# A minibinder on the surface of a TIGR02569 family protein

The surface covered by this 65-residue helical minibinder is a patchwork of loops and helices on a TIGR02569 family protein from Actinomycetes, where exposed nonpolar side chains lie among charged ones.

Target sequence: MHKQPPADVLAAFGCAEVPVRLEGGKGGTWRAGDIVLKPVEFAPETRWRAAALAEVAESAEFRIARPLRARDGEWIAGNRTSAGQPSLGWEASRLVTGRPDTSRPDDVIRAGIAFHQAIARLPRPGFLDFRTDPWAIGDRIAWAELPPEGSETAHSLLRPLLDARRPVESAAQAVHGDLPGNVLFAPGQPPAVIDWAVYWRPQAWAAAVAVADALCWYDATPGLIGRWAQLPEWRQLLIRALVYRIVTHDLAGHWTPGQVTAYQPAIAAVLS

Starting binder: SEERARRFRAVRRVRRFLRRNGFDEDEIQEVVEIWAEDGGEAMIEFLAPYLSPDRLRELRRILRS

Here is the predicted structure of the unmutated complex.
């Protein structure tokens, strides 16, 4: 179903190995030797993210998957067909060791804090104004930049969260809005932060998204909420994390009864 | 902010305008990428061969709103 990277794309990134499809995410991620290739979804975001990640200083607290330039010096290869037609193209990064571990939400949050500290001085990306995908809509609704929308199922889950939502004053910066599943652990190495989903929000909101996912999907107990309660405006960030996930789920996916059931206790725990 | 919300709404209106004028989703994506990277005048210049003067005036009204 997912198209593999073409031979000319592999050559453009200096790779001769046979690509192997990787599992996870939205699909479409491939490995060839020591590089990972992914289809570009929005070229301005890919270019901004790659330029930012090329300059990030790793530390004892985190690693990243370093972006790679194609042989022509560009971040994107294969963005034109042989006939000259536009194509979204491919981006590449260096393979990093490790595996996600959804049983370690506190470690995911700590890696995220270290990553966000390293990128705190980055300016707001202009491309964010131009994204209109379900995740962009979910983000804007969560932060009251768009009025609520969605199915009856989503509205029922959202109502108590929206009723409890109050303004926040925490400063925004570039953040990774999808840390769960995108922090890789390996023995003897710092955690690797991958697949940066770029948002402009308080860094503690990225932690709140990780908590919301852990409560809904990864068997975390409500004690996780309390362990991070020192973060500023924490309850309001947790509310926004749940709104973001529910709206995005409604727009990008479909509902099963088990999924509705997974959100309800997390909503109750955040609002108690 | 209000300005960022207004920009997002303008982008959604431009996407809808392009669909009504026969552009497919791949073409719309290319147009929005030009707008995001090179600005509104670059977008209008890119679109000019494909739209009537009336449609270009309509697009300029959307960008001003």
């Amino acid at each position: 179903m997912h198209k593999q990277p073409p031979a000319d794309v592999l050559a453009a990134f200096g790779c001769a190995e046979v690509p192997v499809r990787l599992e996870g995410g939205k699909g479409g991620t491939w490995r060839a030797g020591d590089i990972v290739l992914k289809p570009v979804e929005f070229a301005p975001e890919t270019r901004w993210r790659a330029a930012a990640l090329a300059e990030v200083a790793e530390s004892a607290e985190f690693r990243i998957a370093r972006p790679l330039r194609a042989r022509d010096g560009e971040w994107i290869a294969g963005n034109r067909t042989s006939a000259g037609q536009p194509s979204l193209g491919w981006e590449a990064s260096r393979l990093v060791t490790g595996r996600p571990d959804t049983s370690r939400p506190d470690d995911v949050i700590r890696a995220g804090i270290a990553f966000h500290q390293a990128i705190a001085r980055l300016p707001r990306p202009g491309f964010l104004d131009f994204r209109t995908d379900p995740w962009a809509i979910g983000d804007r609704i969560a932060w009251a930049e768009l009025p609520p929308e969605g199915s009856e199922t989503a509205h029922s889950l959202l109502r108590p969260l929206l009723d409890a939502r109050r303004p926040v004053e925490s400063a925004a910066q570039a953040v990774h809005g999808d840390l769960p599943g995108n922090v890789l652990f390996a023995p003897g190495q710092p955690p690797a932060v991958i697949d940066w989903a770029v948002y402009w929000r308080p860094q503690a909101w990225a932690a709140a998204v990780a908590v919301a996912d852990a409560l809904c999907w990864y068997d975390a107990t409500p004690g996780l909420i309390g362990r991070w309660a020192q973060l500023p405006e924490w309850r309001q960030l947790l509310i926004r994390a749940l709104v973001y996930r529910i709206v995005t789920h409604d727009l990008a996916g479909h509902w099963t009864p088990g999924q509705v059931t997974a959100y309800q206790p997390a909503i109750a725990a955040v609002l108690s | 902010s209000e300005e960022r919300a207004r920009r997002f709404r303008a982008v959604r209106r431009v996407r809808r305008f392009l669909r009504r004028n026969g552009f497919d989703e791949d073409e719309i994506q290319e147009v929005v990428e030009i707008w995001a990277e090179d600005g509104g005048e670059a977008m209008i210049e890119f679109l000019a061969p494909y739209l009537s003067p009336d449609r270009l005036r309509e697009l300029r009204r959307i960008l001003r709103s």

Binder helix 1 lies along the target's D129–T132 loop and reaches R124, R140 and L146. Helix 2 covers target E41–R47 and P86, and both helices meet target F130. Every structure and binding effect described here comes from a computational model's assessment of the interface, not from measurement. Each mutant is made from, and compared with, the best design so far, called the reference.

## R4S/W35M

With R4S/W35M installed, the design is predicted to be about equivalent to the starting binder. In helix 1, serine replaces an arginine lying near the like-charged target R124 and hydrogen-bonds to target R124, D129 and R140. In helix 2, methionine keeps tryptophan's contact with target F130, but binder V32 loses its own. Gains and losses may cancel, and the pair is not kept.

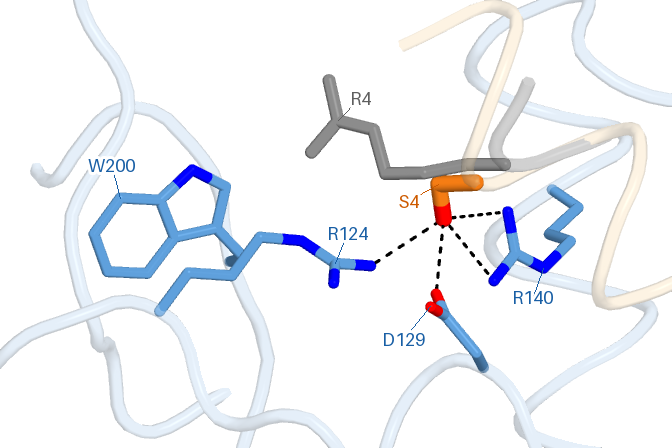
R4S beside target R124, D129 and R140, with the old side chain gray, the new one orange and target residues blue. Dashes in these pictures mark polar contacts in a single prediction; the text counts only contacts that most of the models share.

## A5H/E33L

Introduce A5H/E33L and the result is a steep decline in predicted binding. Histidine, in helix 1, rests against target E145. Leucine, in helix 2, gives up glutamate's contact with target F42 and its hydrogen bond to the target A43 backbone, and the binder shifts. That bond may help position helix 2, though neither mutation is tested alone.

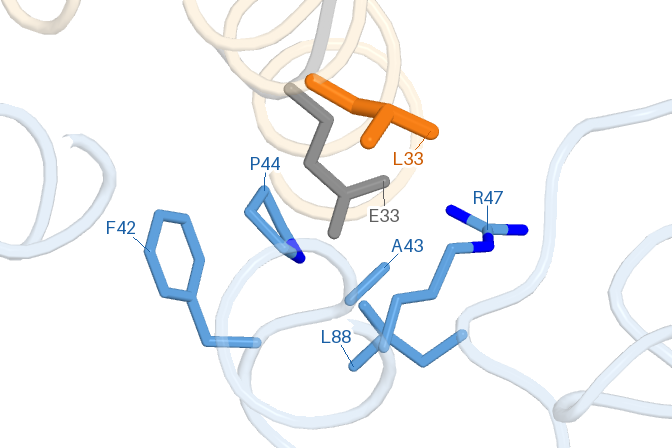
E33L among target F42, A43, P44 and R47.

## R4S/E30Y

The R4S/E30Y mutant is modelled as a stronger binder than the reference, and replaces it. Serine again makes its three polar links. In helix 2, tyrosine retains glutamate's contact with target P86 and adds a hydrogen bond to target R80. Relief of charge repulsion and an aromatic face against proline could both contribute.

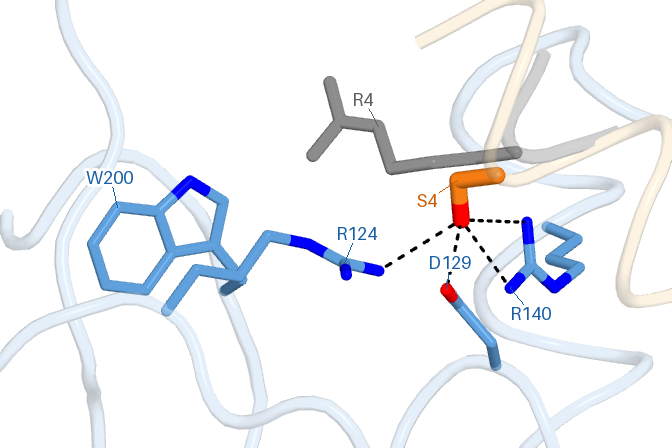
R4S with target R124, D129, R140 and W200.

## F8M/A36L

The model's output for F8M/A36L is severely impaired binding. In the reference, binder F8 lies against target R131, T132, R140 and L146, while binder A36 meets target P44 and F130. The mutant cannot be placed reliably, so its contacts are unknown. Loss of the ring and crowding by leucine are both plausible causes.

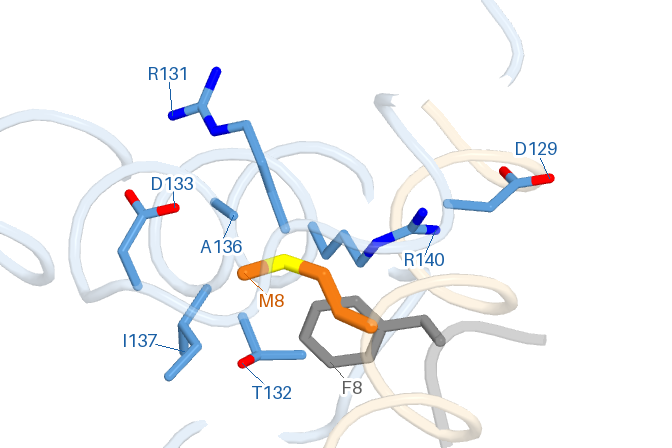
F8M laid onto the reference pose, near target R131, T132, I137 and R140.

## Y30L/E33Y

With Y30L/E33Y introduced, predicted affinity falls. Leucine touches target P86, S87 and L88 but cannot hydrogen-bond to R80. Tyrosine bonds to target R47 instead of the A43 backbone, and binder E37 loses its salt bridge to that arginine. Binder A36 and E37 also leave target P44, suggesting that helix 2 is less well seated.

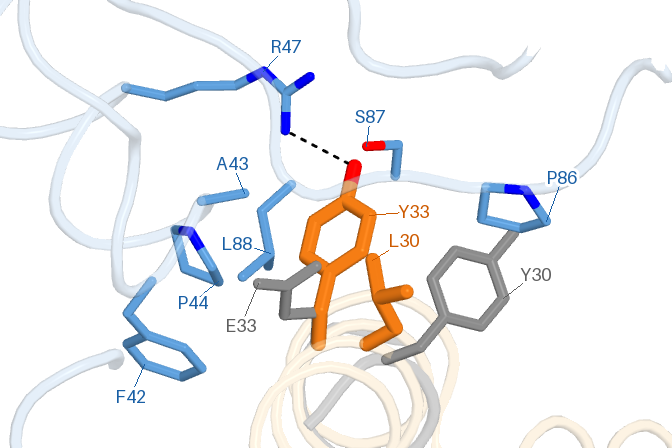
Y30L and E33Y with target A43, P44, R47, P86 and L88.

## S4W/W35V

With S4W/W35V installed, the design is expected to prove a far inferior binder. The new tryptophan leans on target R124 but forfeits all of serine's hydrogen bonds, while valine still reaches target F130. A bulky ring probably suits the charged cluster poorly, although the smaller surface at binder position 35 may also matter.

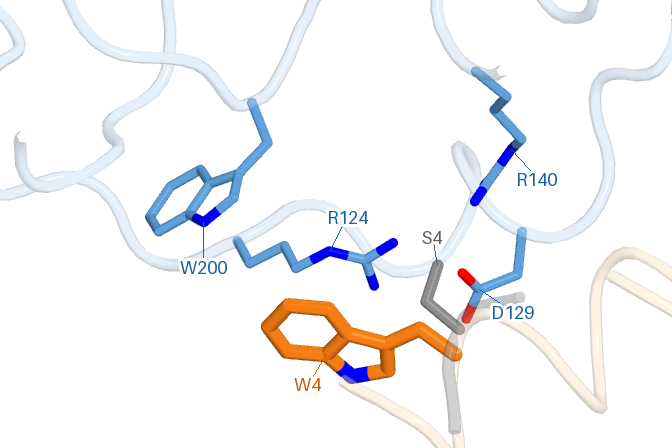
S4W beside target R124, D129 and R140.

## V11N/R12Y

Introduce V11N/R12Y into helix 1 and computed binding drops sharply. Asparagine keeps valine's contacts and adds a hydrogen bond to the target F130 backbone. Tyrosine stays against target T132 but loses arginine's salt bridge to target E149. Stripping water from a polar amide may cost more than the new bond repays, but the two effects cannot be separated.

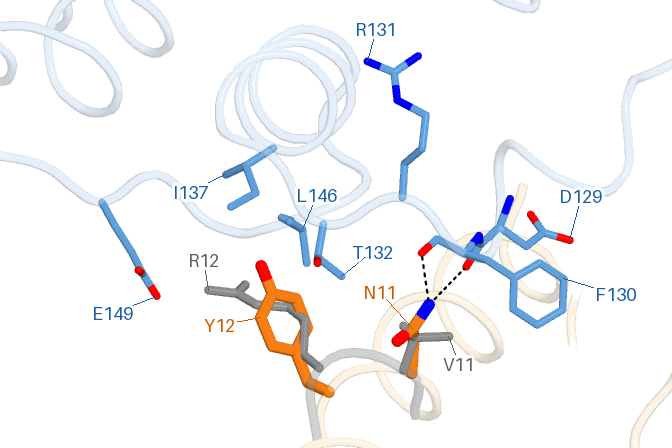
V11N and R12Y near target F130, T132 and E149.

## A5L

The A5L mutant is predicted to bind more strongly than the reference, and is carried forward. Alanine in helix 1 only grazes target R140 and E145, whereas leucine reaches target L146. This nonpolar pairing probably explains the gain, which comes despite loss of the salt bridge between binder R12 and target E149.

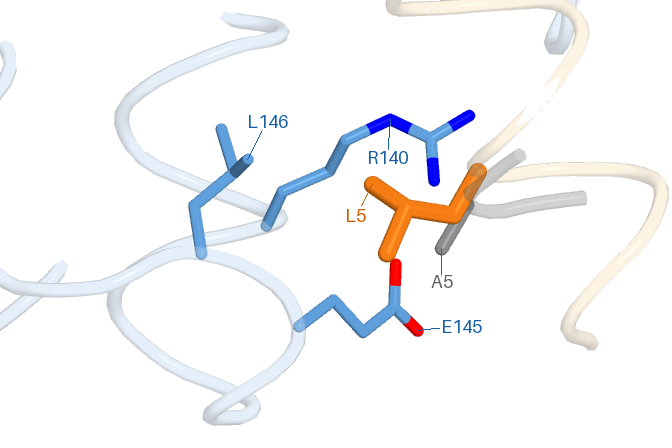
A5L beside target R140, E145 and L146.

## V11W

For V11W, the model returns greatly impaired binding. Valine fits against both target F130 and T132, but tryptophan keeps only T132. Neighbouring binder R7 and F8 lose contact with target F130 and R131, respectively. The indole appears too large to let helix 1 lie close to this loop.

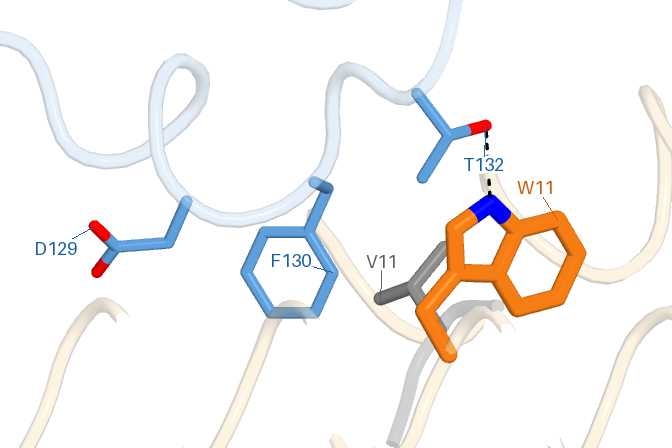
V11W with target D129, F130 and T132.

## R7I/F46Y

With R7I/F46Y introduced, modelled affinity rises, and this mutant becomes the reference. Isoleucine covers the same target residues as arginine, D129 and F130, and the backbone of binder F8 gains a hydrogen bond to that of target D129. Tyrosine, in helix 3, just brushes target P86. A compact nonpolar residue may let helix 1 settle onto the loop, though the gain belongs to the pair.

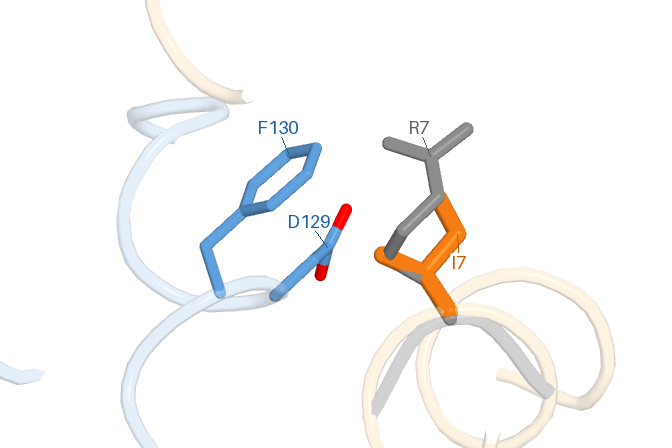
R7I beside target D129 and F130.

## N21Q/D26A

With N21Q/D26A installed, the design is predicted to be a roughly equivalent binder, and the reference stands. Neither position 21 in helix 1 nor position 26 in helix 2 engages the target consistently, before or after mutation.

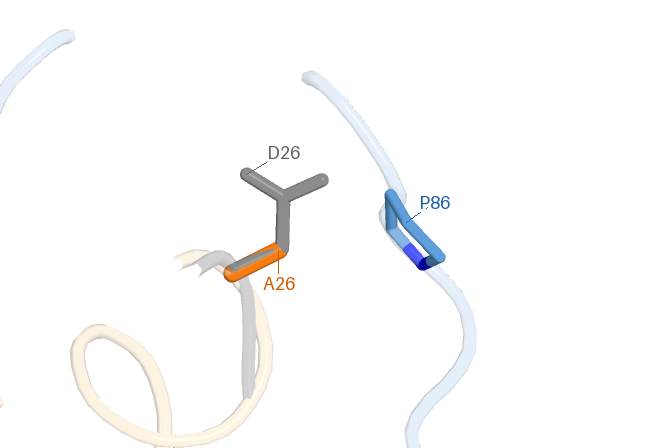
D26A with target P86.

## R9D/Y30F

Introduce R9D/Y30F and there is no clear shift in computed binding, so neither is kept. Aspartate gives up a glancing contact with target L146, and binder F8 loses its backbone bond. Phenylalanine lies against target R80 and P86 without tyrosine's hydrogen bond, suggesting that the ring matters more than the hydroxyl.

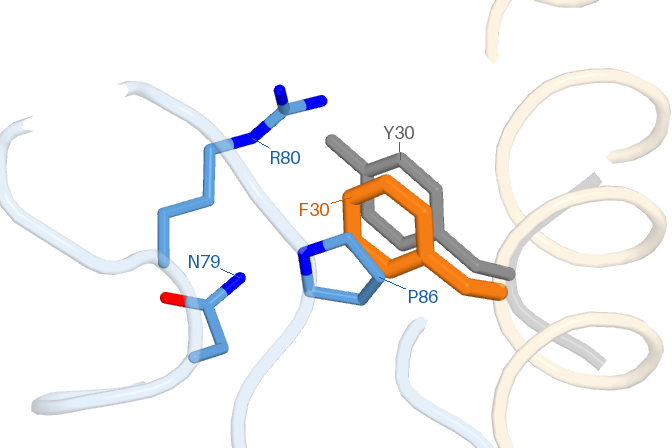
Y30F beside target N79, R80 and P86.

## D26A/R57E

The D26A/R57E mutant is about level with the reference in predicted binding, and is set aside. These charge changes, in helices 2 and 4, involve side chains that make no lasting target contact in either design.

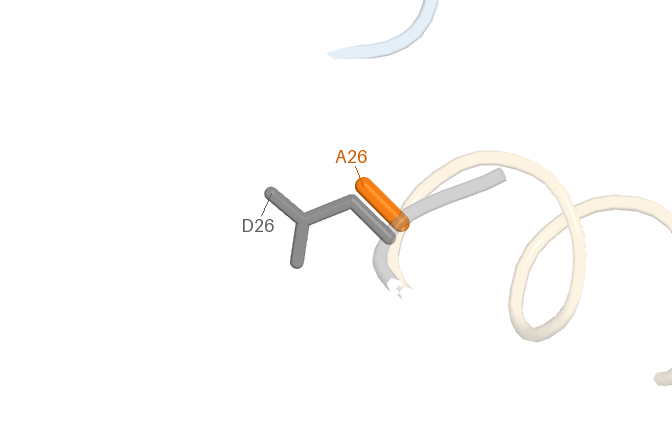
D26A, with no target residue near enough to draw.

## V11T

The model reports essentially unaltered binding for V11T, and valine stays. Threonine preserves the contacts with target F130 and T132. It shares valine's size and branched shape, so fit seems to count for more here than strict hydrophobicity.

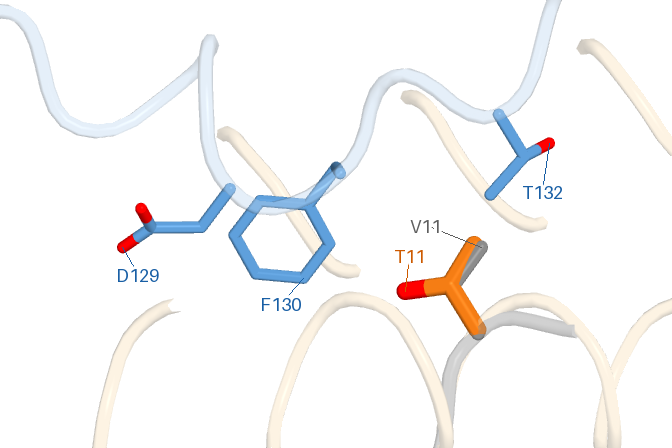
V11T with target D129, F130 and T132.

## E27Q

With E27Q introduced, expected affinity holds about steady, and the reference is unchanged. The mutation removes a negative charge from helix 2, but neither glutamate nor glutamine touches the target persistently.

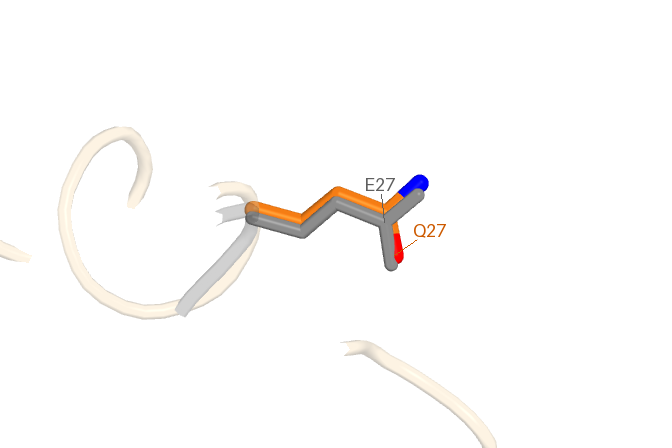
E27Q, with no target residue within drawing range.

## S4R/F8M

With S4R/F8M installed, the design is computed to be a much poorer binder. Arginine forms a salt bridge with target E145, but sacrifices serine's hydrogen bonds and approaches the positive target R124 and R201. Methionine touches only target D129 and R140, in place of phenylalanine's broad footprint. Binder L5, V11 and R12 also lose contacts, so repulsion and reduced packing may together loosen helix 1.

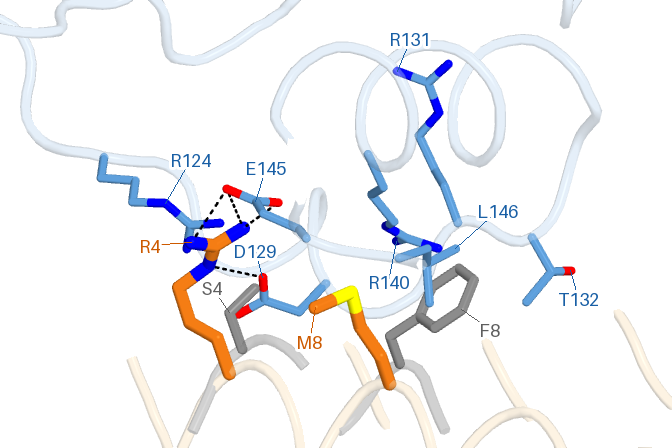
S4R and F8M among target R124, D129, R140, E145 and L146.

## F8Y/V11M

Introduce F8Y/V11M and predicted binding declines steeply. Tyrosine loses phenylalanine's contacts with target R131 and I137 and the backbone bond to target D129. Methionine retains valine's partners, but binder S4, L5 and R12 each lose a contact. The added hydroxyl, the longer chain or both may overfill a close fit.

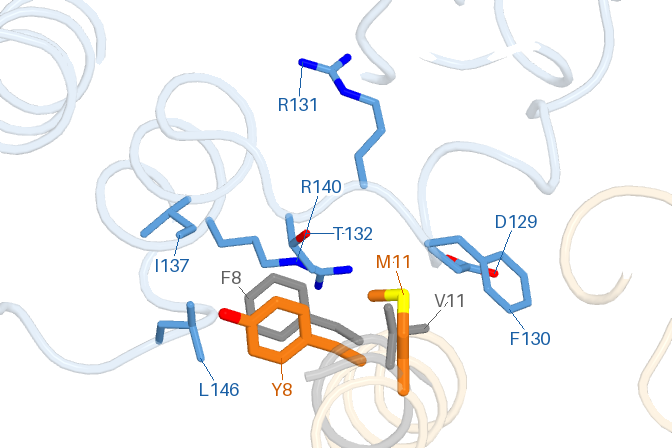
F8Y and V11M among target D129, F130, R131, T132 and I137.

## V11T/Q29T

The V11T/Q29T mutant is modelled as binding much like the reference, and is not adopted. Threonine again stands in for valine. In helix 2, the other threonine trades glutamine's hydrogen bond to the target E41 backbone for contact with target L88, and binder Y30 loses its bond to target R80. These bonds may be dispensable, or offset by new packing.

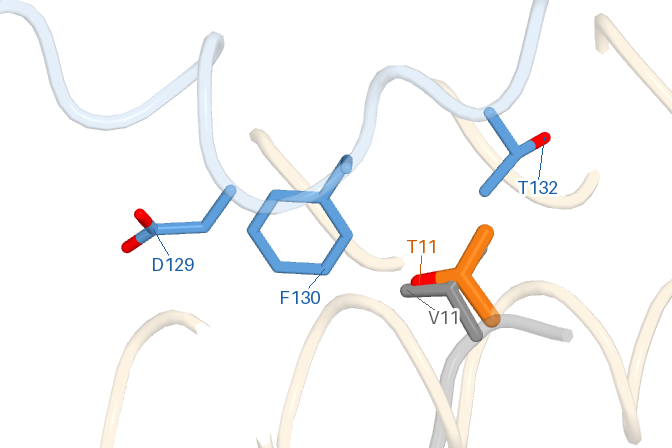
V11T beside target D129, F130 and T132.

## The final design and what the target favors

The best design overall carries R4S/A5L/R7I/E30Y/F46Y. It is predicted to bind far better than the starting binder, with a confidently modelled interface.

Final binder: SEESLRIFRAVRRVRRFLRRNGFDEDEIQYVVEIWAEDGGEAMIEYLAPYLSPDRLRELRRILRS

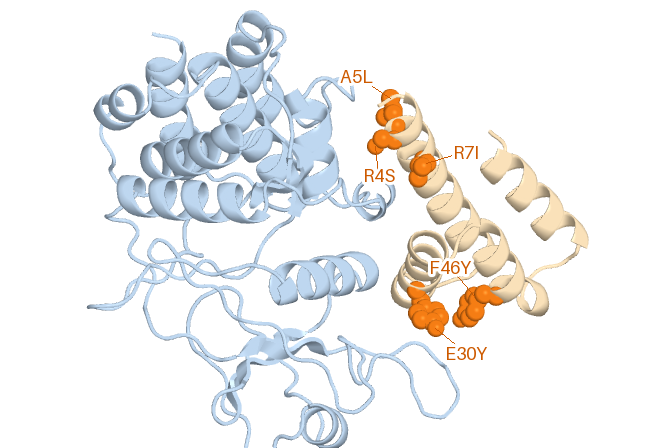
The final complex, with the target pale blue, the binder pale orange and side chains that differ from the start as orange spheres.

On binder helix 1, the predictions favor a small hydrogen-bonding residue at position 4, facing target R124, D129 and R140, and leucine at 5, against target L146. They favor isoleucine at 7, phenylalanine at 8 and a small branched residue, valine or threonine, at 11. On helix 2, they favor an aromatic ring at 30 against target R80 and P86, and glutamates at 33 and 37 for the target A43 backbone and R47. Binder W35 and A36 complete the cover of target F130. Among these preferences, only those at 5 and 11 rest on single mutations.

The clearest thing to avoid is great bulk at binder position 11. Paired mutations also argue against large or positive residues at 4, and against replacing binder F8 or E33. The mutations tried at positions that never touch the target offer no predicted gain.